User: How can a binder cover exposed aromatic side chains while accommodating the charged residues around them? That is the problem at this site on the chromosomal replication initiator DnaA C-terminal domain-containing protein from an unclassified Mesorhizobium.

Target: MHFRPPPFDRYPGIPMARRTMARDLIERVAAWHFLTVTHLAGSSKRDRVIEARYDAISAVYLNCRIGGRTMTLAEIGRLFGGRDHSTIWAALKKRGLR

Starting 93-residue minibinder: QEASPAEVMIRIIADVLGMSEDEAVRLVAEILRDNPNLLDGVDDDEEYISRTQSAILSHLADKLPSRSFRRLQREFRRFLREYRRWRRRRRRR

Computed backbone of the complex, before any changes:
């Protein structure tokens, strides 16, 4: 089985030093799924939305830094509707990143 | 690996407009920002495809040469027919 993250996950393109860049990345991942940031931050349990949300969480986890360090899971959760760290952990686990 | 409807539409946009997939994704993001309620209440994948195609065409109608716009319309229509065919085959199983 071939699992491929969206193309921008493989592009280290913009050094991510701020929350604004993380929000830009989330928007691009959402657009790849033809969804909005609001959909990803919301509570929808539709498969299409969950897939996009997990992709965006994974992209932020892999590519975004604050002050030279990776973001904590709690910090990531705040970008996704205030989700707690255990919810972010579960998403990363489903993507094989944890 | 089977492409999602979104991946197919991104490729169509990129091919017709002569841009990269990343550029096509950025264009889609812009269109979705300009239409924040577009997908409210949509839970059917065919309706999702139809609404996004309409929004894209509406956004680009005055921004493309006529030849490119008509090609985009044709490719979107073709994709929706292919999706409907695929959906019917799966329901028979």
């Amino acid at each position: 089985m071939h699992f491929r993250p969206p193309p921008f996950d493989r592009y280290p393109g913009i050094p991510m030093a701020r929350r604004t860049m993380a929000r830009d990345l989330i928007e691009r991942v959402a657009a790849w799924h033809f969804l909005t940031v609001t959909h990803l931050a919301g509570s929808s349990k539709r498969d299409r939305v969950i897939e996009a949300r997990y992709d965006a969480i994974s992209a932020v986890y892999l590519n975004c830094r604050i002050g030279g360090r990776t973001m904590t899971l709690a910090e990531i959760g705040r970008l996704f509707g205030g989700r707690d760290h255990s919810t972010i952990w579960a998403a990363l686990k489903k993507r094989g990143l944890r | 690996q089977e492409a999602s409807p979104a991946e197919v539409m991104i490729r169509i946009i990129a091919d017709v407009l002569g841009m990269s997939e990343d550029e096509a994704v950025r264009l889609v993001a812009e269109i979705l920002r300009d239409n924040p309620n577009l997908l409210d209440g949509v839970d059917d994948d065919e309706e999702y495809i139809s609404r996004t195609q309409s929004a894209i065409l509406s956004h680009l109608a005055d921004k493309l040469p006529s030849r490119s716009f008509r090609r985009l319309q044709r490719e979107f229509r073709r994709f929706l027919r292919e999706y409907r065919r695929w959906r019917r085959r799966r329901r028979r199983r």

Expert: Burying nonpolar surface generally helps, while polar groups taken out of water need partners. All structures and binding outcomes here are computed, not measured.

User: What is the expected effect of Glu7 to Val with Val28 to Tyr? Binder Glu7, in helix 1, touches target Trp32; Val28, in helix 2, touches target Ala31 and Phe34.

Expert: Binding is expected to diminish. The mutant has no reliable pose. Tyrosine may crowd the interface, but either substitution could be responsible.

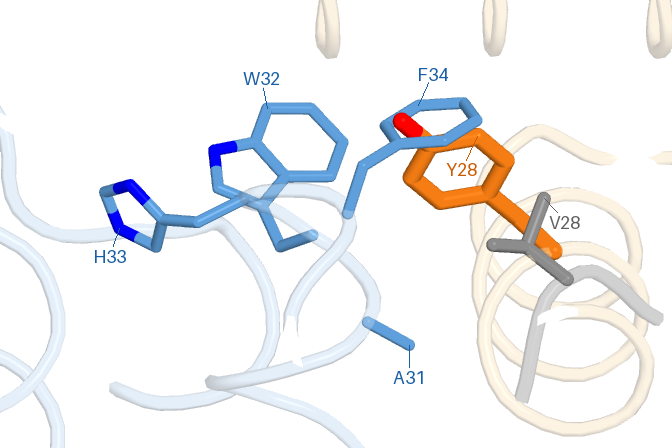
Val28 to Tyr, overlaid on the earlier pose near target Ala31 and Phe34, with the old side chain gray, the new orange and target residues blue. In every panel, a dashed line is a polar contact in that particular model; the description keeps to bonds found in a majority of the models.

User: Is Phe69 to Tyr an upgrade? This helix 4 residue has no consistent target contact.

Expert: More of a predicted sidegrade. Tyrosine also stays off the target, probably leaving its hydroxyl nothing to contribute.

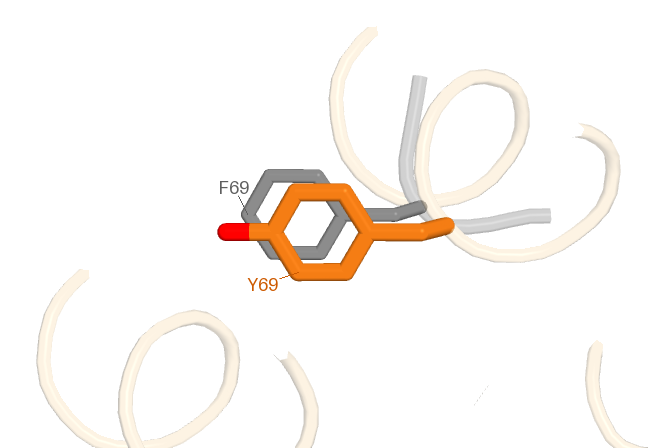
Phe69 to Tyr, with no target residue close enough to show.

User: How does Asp43 to Glu change affinity? This loop residue rests against target Arg46 and makes a backbone hydrogen bond to it.

Expert: Predicted affinity is about unchanged. The pose shifts, but glutamate keeps both interactions, suggesting the extra length is tolerated.

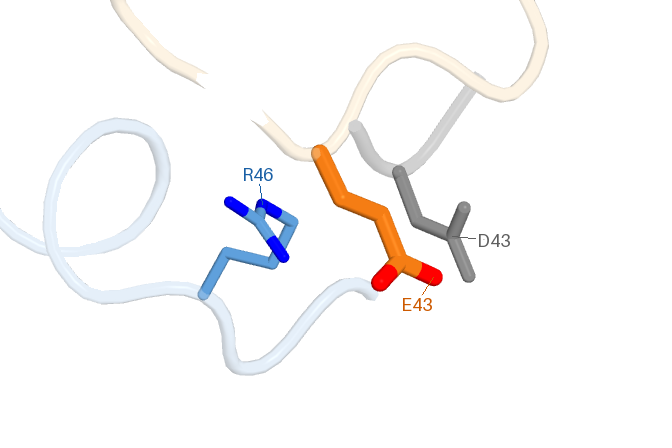
Asp43 to Glu beside target Arg46.

User: Would Glu21 to Met with Val25 to Ile raise or lower binding? In helix 2, Glu21 grazes target Trp32, and Val25 meets target Phe8, Arg28 and Trp32.

Expert: Neither, by prediction. Methionine settles against Trp32, but isoleucine loses Phe8 and some packing elsewhere disappears, so gains and losses may cancel.

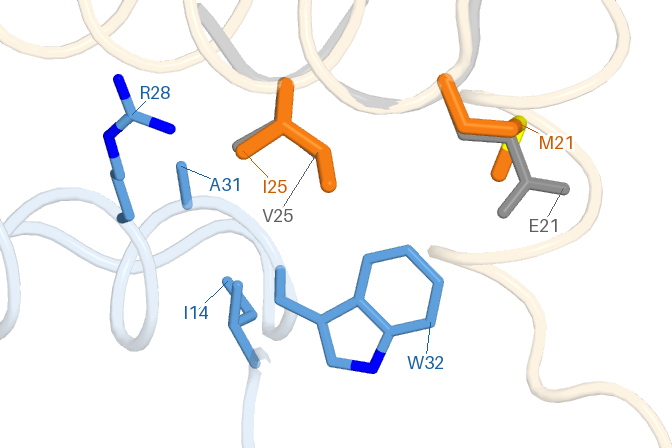
Val25 to Ile and Glu21 to Met near target Arg28 and Trp32, with the old binder overlaid on the new pose.

User: Would Leu39 to Phe with Asp43 to Tyr strengthen the grip? These loop residues contact target His39 and Arg46, respectively.

Expert: No, modelled binding stays roughly level. Phenylalanine keeps the His39 contact, while tyrosine only brushes Arg46 and loses the hydrogen bond, which may therefore be dispensable.

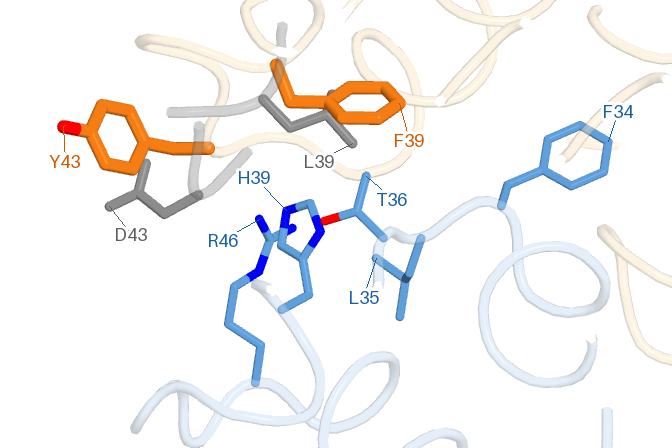
Leu39 to Phe and Asp43 to Tyr near target His39 and Arg46.

User: Would I regret ordering Glu7 to Val with Val25 to Tyr? Both original residues touch target Trp32, and Val25 also meets target Phe8 and Arg28.

Expert: Probably; predicted binding worsens, with no dependable placement. Tyrosine may be too large where isoleucine fits, though Glu7 to Val also appears in the earlier weakened mutant.

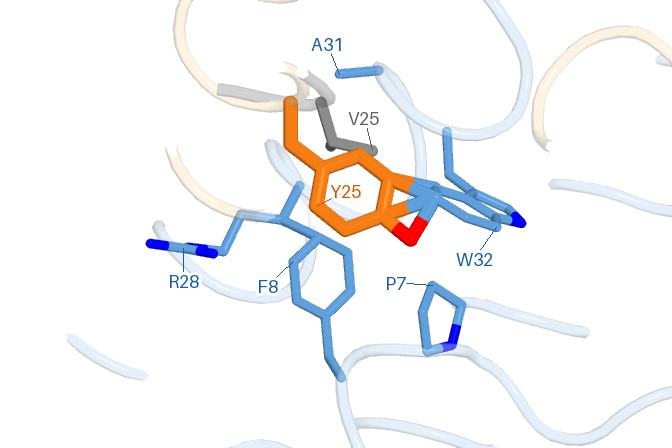
Val25 to Tyr near target Phe8, Arg28 and Trp32.

User: What should I expect from Met9 to Phe with Ala29 to Leu? Met9, in helix 1, touches target Phe34; Ala29, in helix 2, touches target Glu27.

Expert: Expect diminished binding. Both substitutions add bulk, but the pose is too uncertain to show whether either causes crowding.

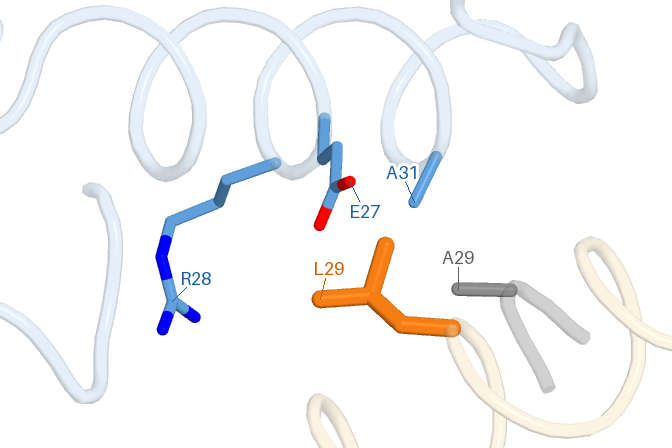
Ala29 to Leu near target Glu27, Arg28 and Ala31.

User: Is Glu21 to Tyr with Asp22 to Asn an upgrade? Glu21 skims target Trp32, and neighbouring Asp22 forms a salt bridge with target Arg28.

Expert: No, a predicted downgrade, without a trustworthy pose. Neutral asparagine cannot keep that charge pairing, though the tyrosine could also be responsible.

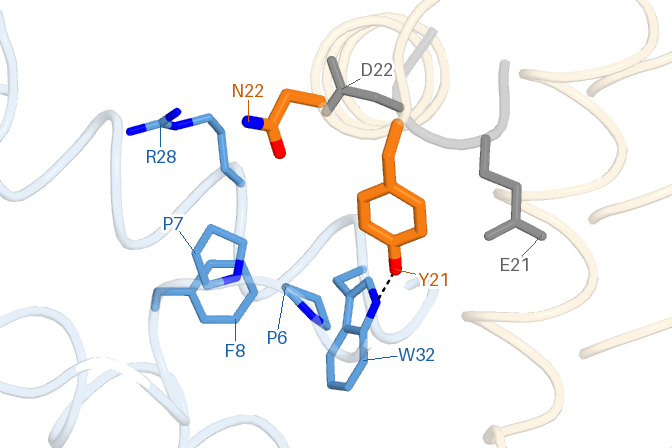
Asp22 to Asn and Glu21 to Tyr near target Phe8, Arg28 and Trp32.

User: How does Val28 to Tyr with Leu39 to Tyr change affinity? Val28 lies against target Ala31 and Phe34, and Leu39 against target His39.

Expert: It lowers predicted affinity and leaves the placement unclear. Both mutants carrying Tyr28 fare worse, hinting at limited room there, but neither isolates it.

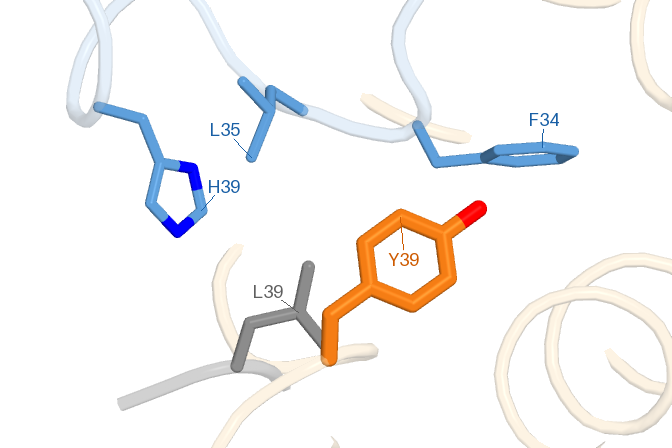
Leu39 to Tyr near target Phe34, Leu35 and His39.

User: Would Val25 to Gln with Tyr48 to His raise or lower binding? Val25 contacts target Phe8, Arg28 and Trp32; binder Tyr48, in helix 3, contacts target Arg48.

Expert: Lower it, the prediction suggests. No convincing pose emerges. Both substitutions reduce nonpolar surface, which may weaken packing.

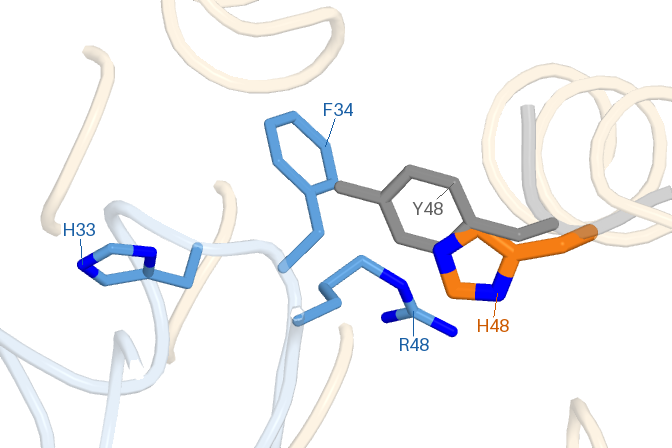
Tyr48 to His, overlaid on the earlier pose near target His33, Phe34 and Arg48.

User: Would Asp43 to Lys with Asp45 to Met tighten the grip? Asp43 meets target Arg46, and Asp45, in helix 3, forms a salt bridge with target Arg48.

Expert: No, the modelled grip weakens and the geometry is uncertain. Removing two acids and adding a positive charge near arginines plausibly worsens the electrostatics.

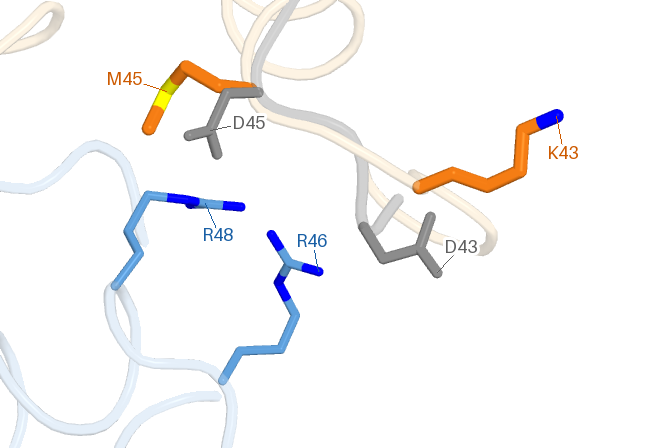
Asp45 to Met and Asp43 to Lys, overlaid on the earlier pose near target Arg46 and Arg48.

User: Would I regret Ala6 to Ser with Ala29 to Ile? Ala6, in helix 1, touches target His33 and Phe34; Ala29 touches target Glu27.

Expert: No, predicted binding improves, and this replaces the start as the best design so far. Serine keeps its contacts and hydrogen-bonds to the backbone of target Trp32. Isoleucine additionally reaches target Arg28 and Ala31, although binder Arg33 loses packing against Glu27. Either substitution could supply the gain.

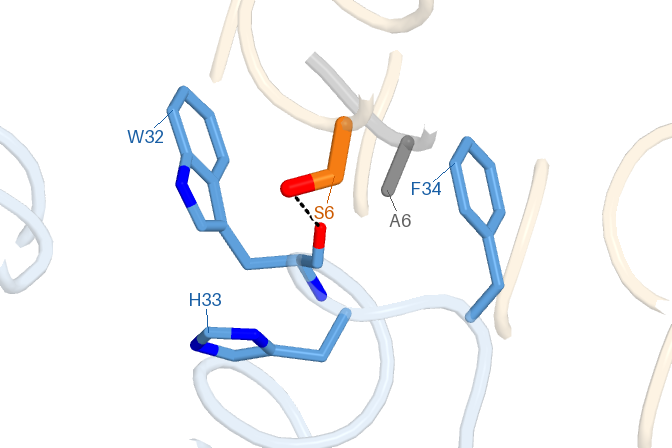
Ala6 to Ser beside target Trp32, His33 and Phe34.

User: On that design, what is the expected effect of Tyr48 to Phe? The tyrosine now lies against target Leu35 and Arg48.

Expert: It is expected to enhance binding greatly, and is carried forward. The pose shifts and the ring meets target Phe34 and Arg48, while contacts with target Phe3 and His39 are lost elsewhere. Removing the hydroxyl probably makes the ring easier to bury beside Phe34.

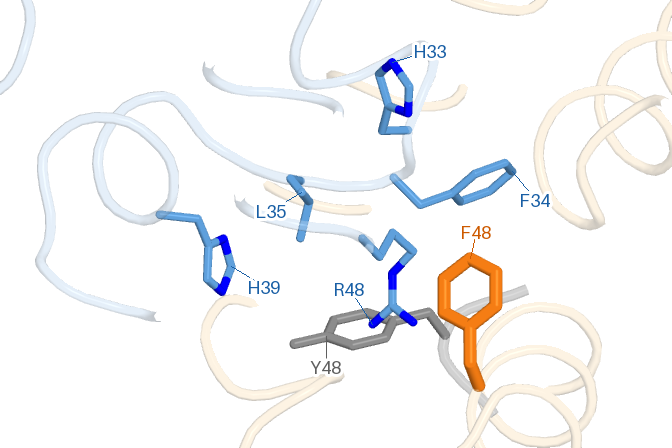
Tyr48 to Phe near target Phe34, Leu35 and Arg48.

User: Is Met9 to Leu with Glu21 to Leu an upgrade? Met9 touches target Phe34, and Glu21 now rests on target Trp32.

Expert: Yes, a predicted upgrade, and both are kept. Leu9 stays on Phe34, while Leu21 only grazes target Pro7 and Trp32. The contacts do not explain the gain or show which substitution provides it.

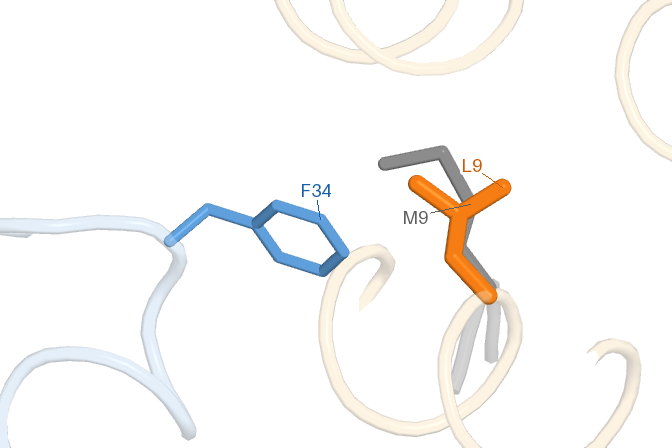
Met9 to Leu beside target Phe34.

User: How does Thr52 to Ser change affinity? This helix 3 residue touches target Phe34.

Expert: Computed affinity stays about the same, so threonine remains. Serine still meets Phe34, suggesting the methyl is unnecessary. Binder Asp22 gains a salt bridge to target Arg28, and binder Asp40 a hydrogen bond to target His39, without evident benefit.

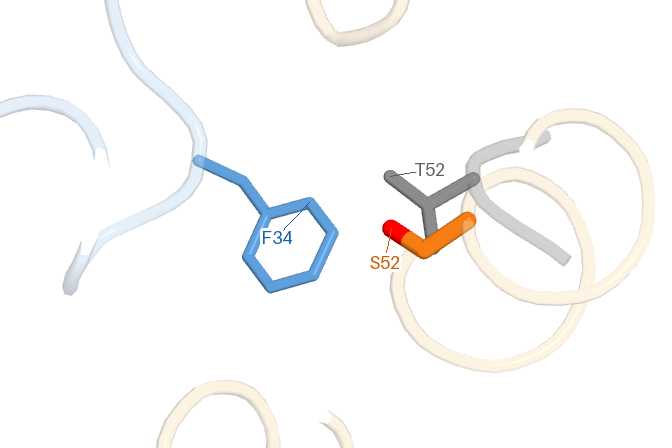
Thr52 to Ser beside target Phe34.

User: Relative to the best design so far, would Leu32 to Ile raise or lower binding? This helix 2 leucine spans target Phe34, Leu35 and Thr36.

Expert: It is predicted to lower it. Isoleucine trades Thr36 for target Ala31. Branching nearer the backbone may fit this surface less well.

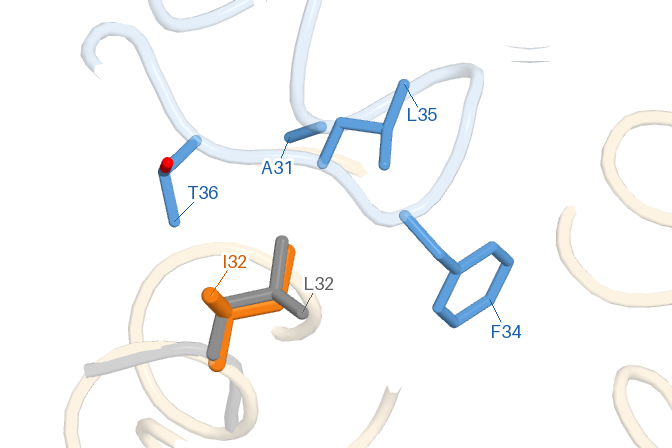
Leu32 to Ile near target Ala31, Phe34, Leu35 and Thr36.

User: Would Asp45 to Pro strengthen the grip? Asp45 no longer has a persistent target contact.

Expert: No, predicted binding stays roughly where it is, and aspartate remains. Proline also makes no lasting contact, which may explain the tolerance, although binder Leu39 loses target Phe34.

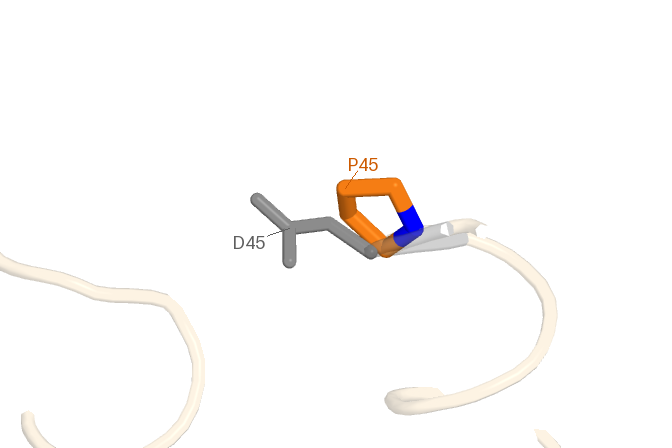
Asp45 to Pro, with the old binder overlaid on the new pose and no target residue close enough to show.

User: Would I regret reverting Leu21 to Glu and Phe48 to Tyr? Leu21 brushes target Pro7 and Trp32; Phe48 contacts target Phe34 and Arg48.

Expert: Probably; predicted binding gets far worse. Yet glutamate touches Trp32 and forms a salt bridge with target Arg10, while tyrosine keeps the ring's contacts and hydrogen-bonds to the backbone of target His33. These bonds may not repay the cost of shedding water. The earlier single substitution implicates position 48, though 21 may contribute.

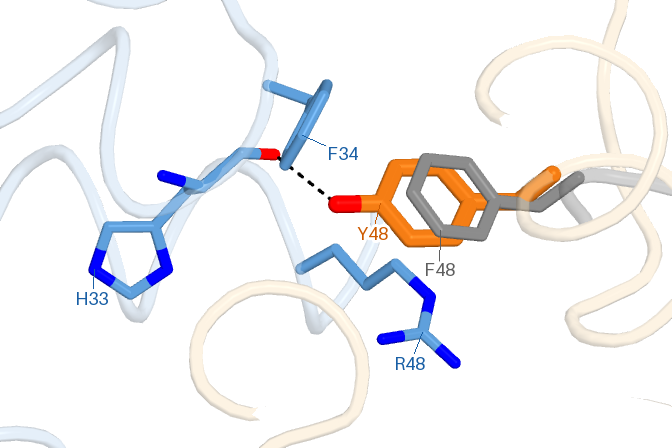
Phe48 to Tyr near target His33, Phe34 and Arg48.

User: What is the expected effect of Ser6 to Leu? Serine touches target His33 and Phe34 and hydrogen-bonds to the backbone of target Trp32.

Expert: Binding is expected to diminish sharply. The pose shifts, and leucine loses the hydrogen bond and only skims target Phe34 and Arg48. Binder Leu39 leaves Phe34, while binder Val8 reaches target Phe3. Since alanine and serine both fit, leucine is probably too bulky.

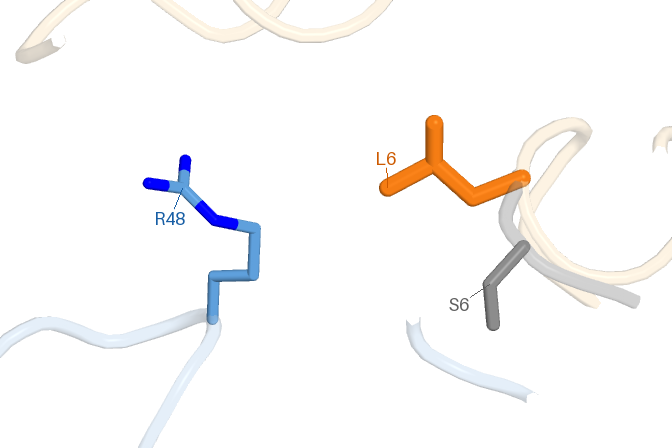
Ser6 to Leu near target Arg48, with the old binder overlaid on the new pose.

User: Which design is best overall, and what does this target want?

Expert: The best carries Ala6 to Ser, Met9 to Leu, Glu21 to Leu, Ala29 to Ile and Tyr48 to Phe. Its predicted binding is far better than the start's, with a confidently modelled interface.

Final design: QEASPSEVLIRIIADVLGMSLDEAVRLVIEILRDNPNLLDGVDDDEEFISRTQSAILSHLADKLPSRSFRRLQREFRRFLREYRRWRRRRRRR

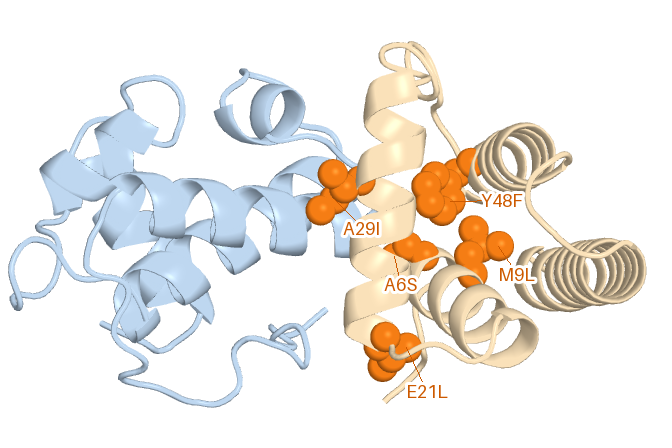
The final complex, with the target pale blue, the binder pale orange and side chains changed from the start as orange spheres.

The predictions favor a largely nonpolar enclosure for target Phe34, built from binder Leu9, Ile10, Val28, Leu32, Leu39, Phe48, Thr52 and Ile56. They prefer phenylalanine to tyrosine at 48, leucine to isoleucine at 32, and a small residue at 6, where serine can bond to the target backbone. Binder Glu7, Ile10 and Val25 cover target Trp32, and binder Ile29 meets target Glu27 and Ala31. Around this patch, binder Arg33 and Asp43 pair with target Glu27 and Arg46.

They disfavor bulk at 6 and, less certainly because those substitutions come in pairs, tyrosine at 25 or 28, valine at 7, and replacing both acids at 43 and 45. Overall, they favor a close fit around the target's aromatic rings over simply adding polar bonds.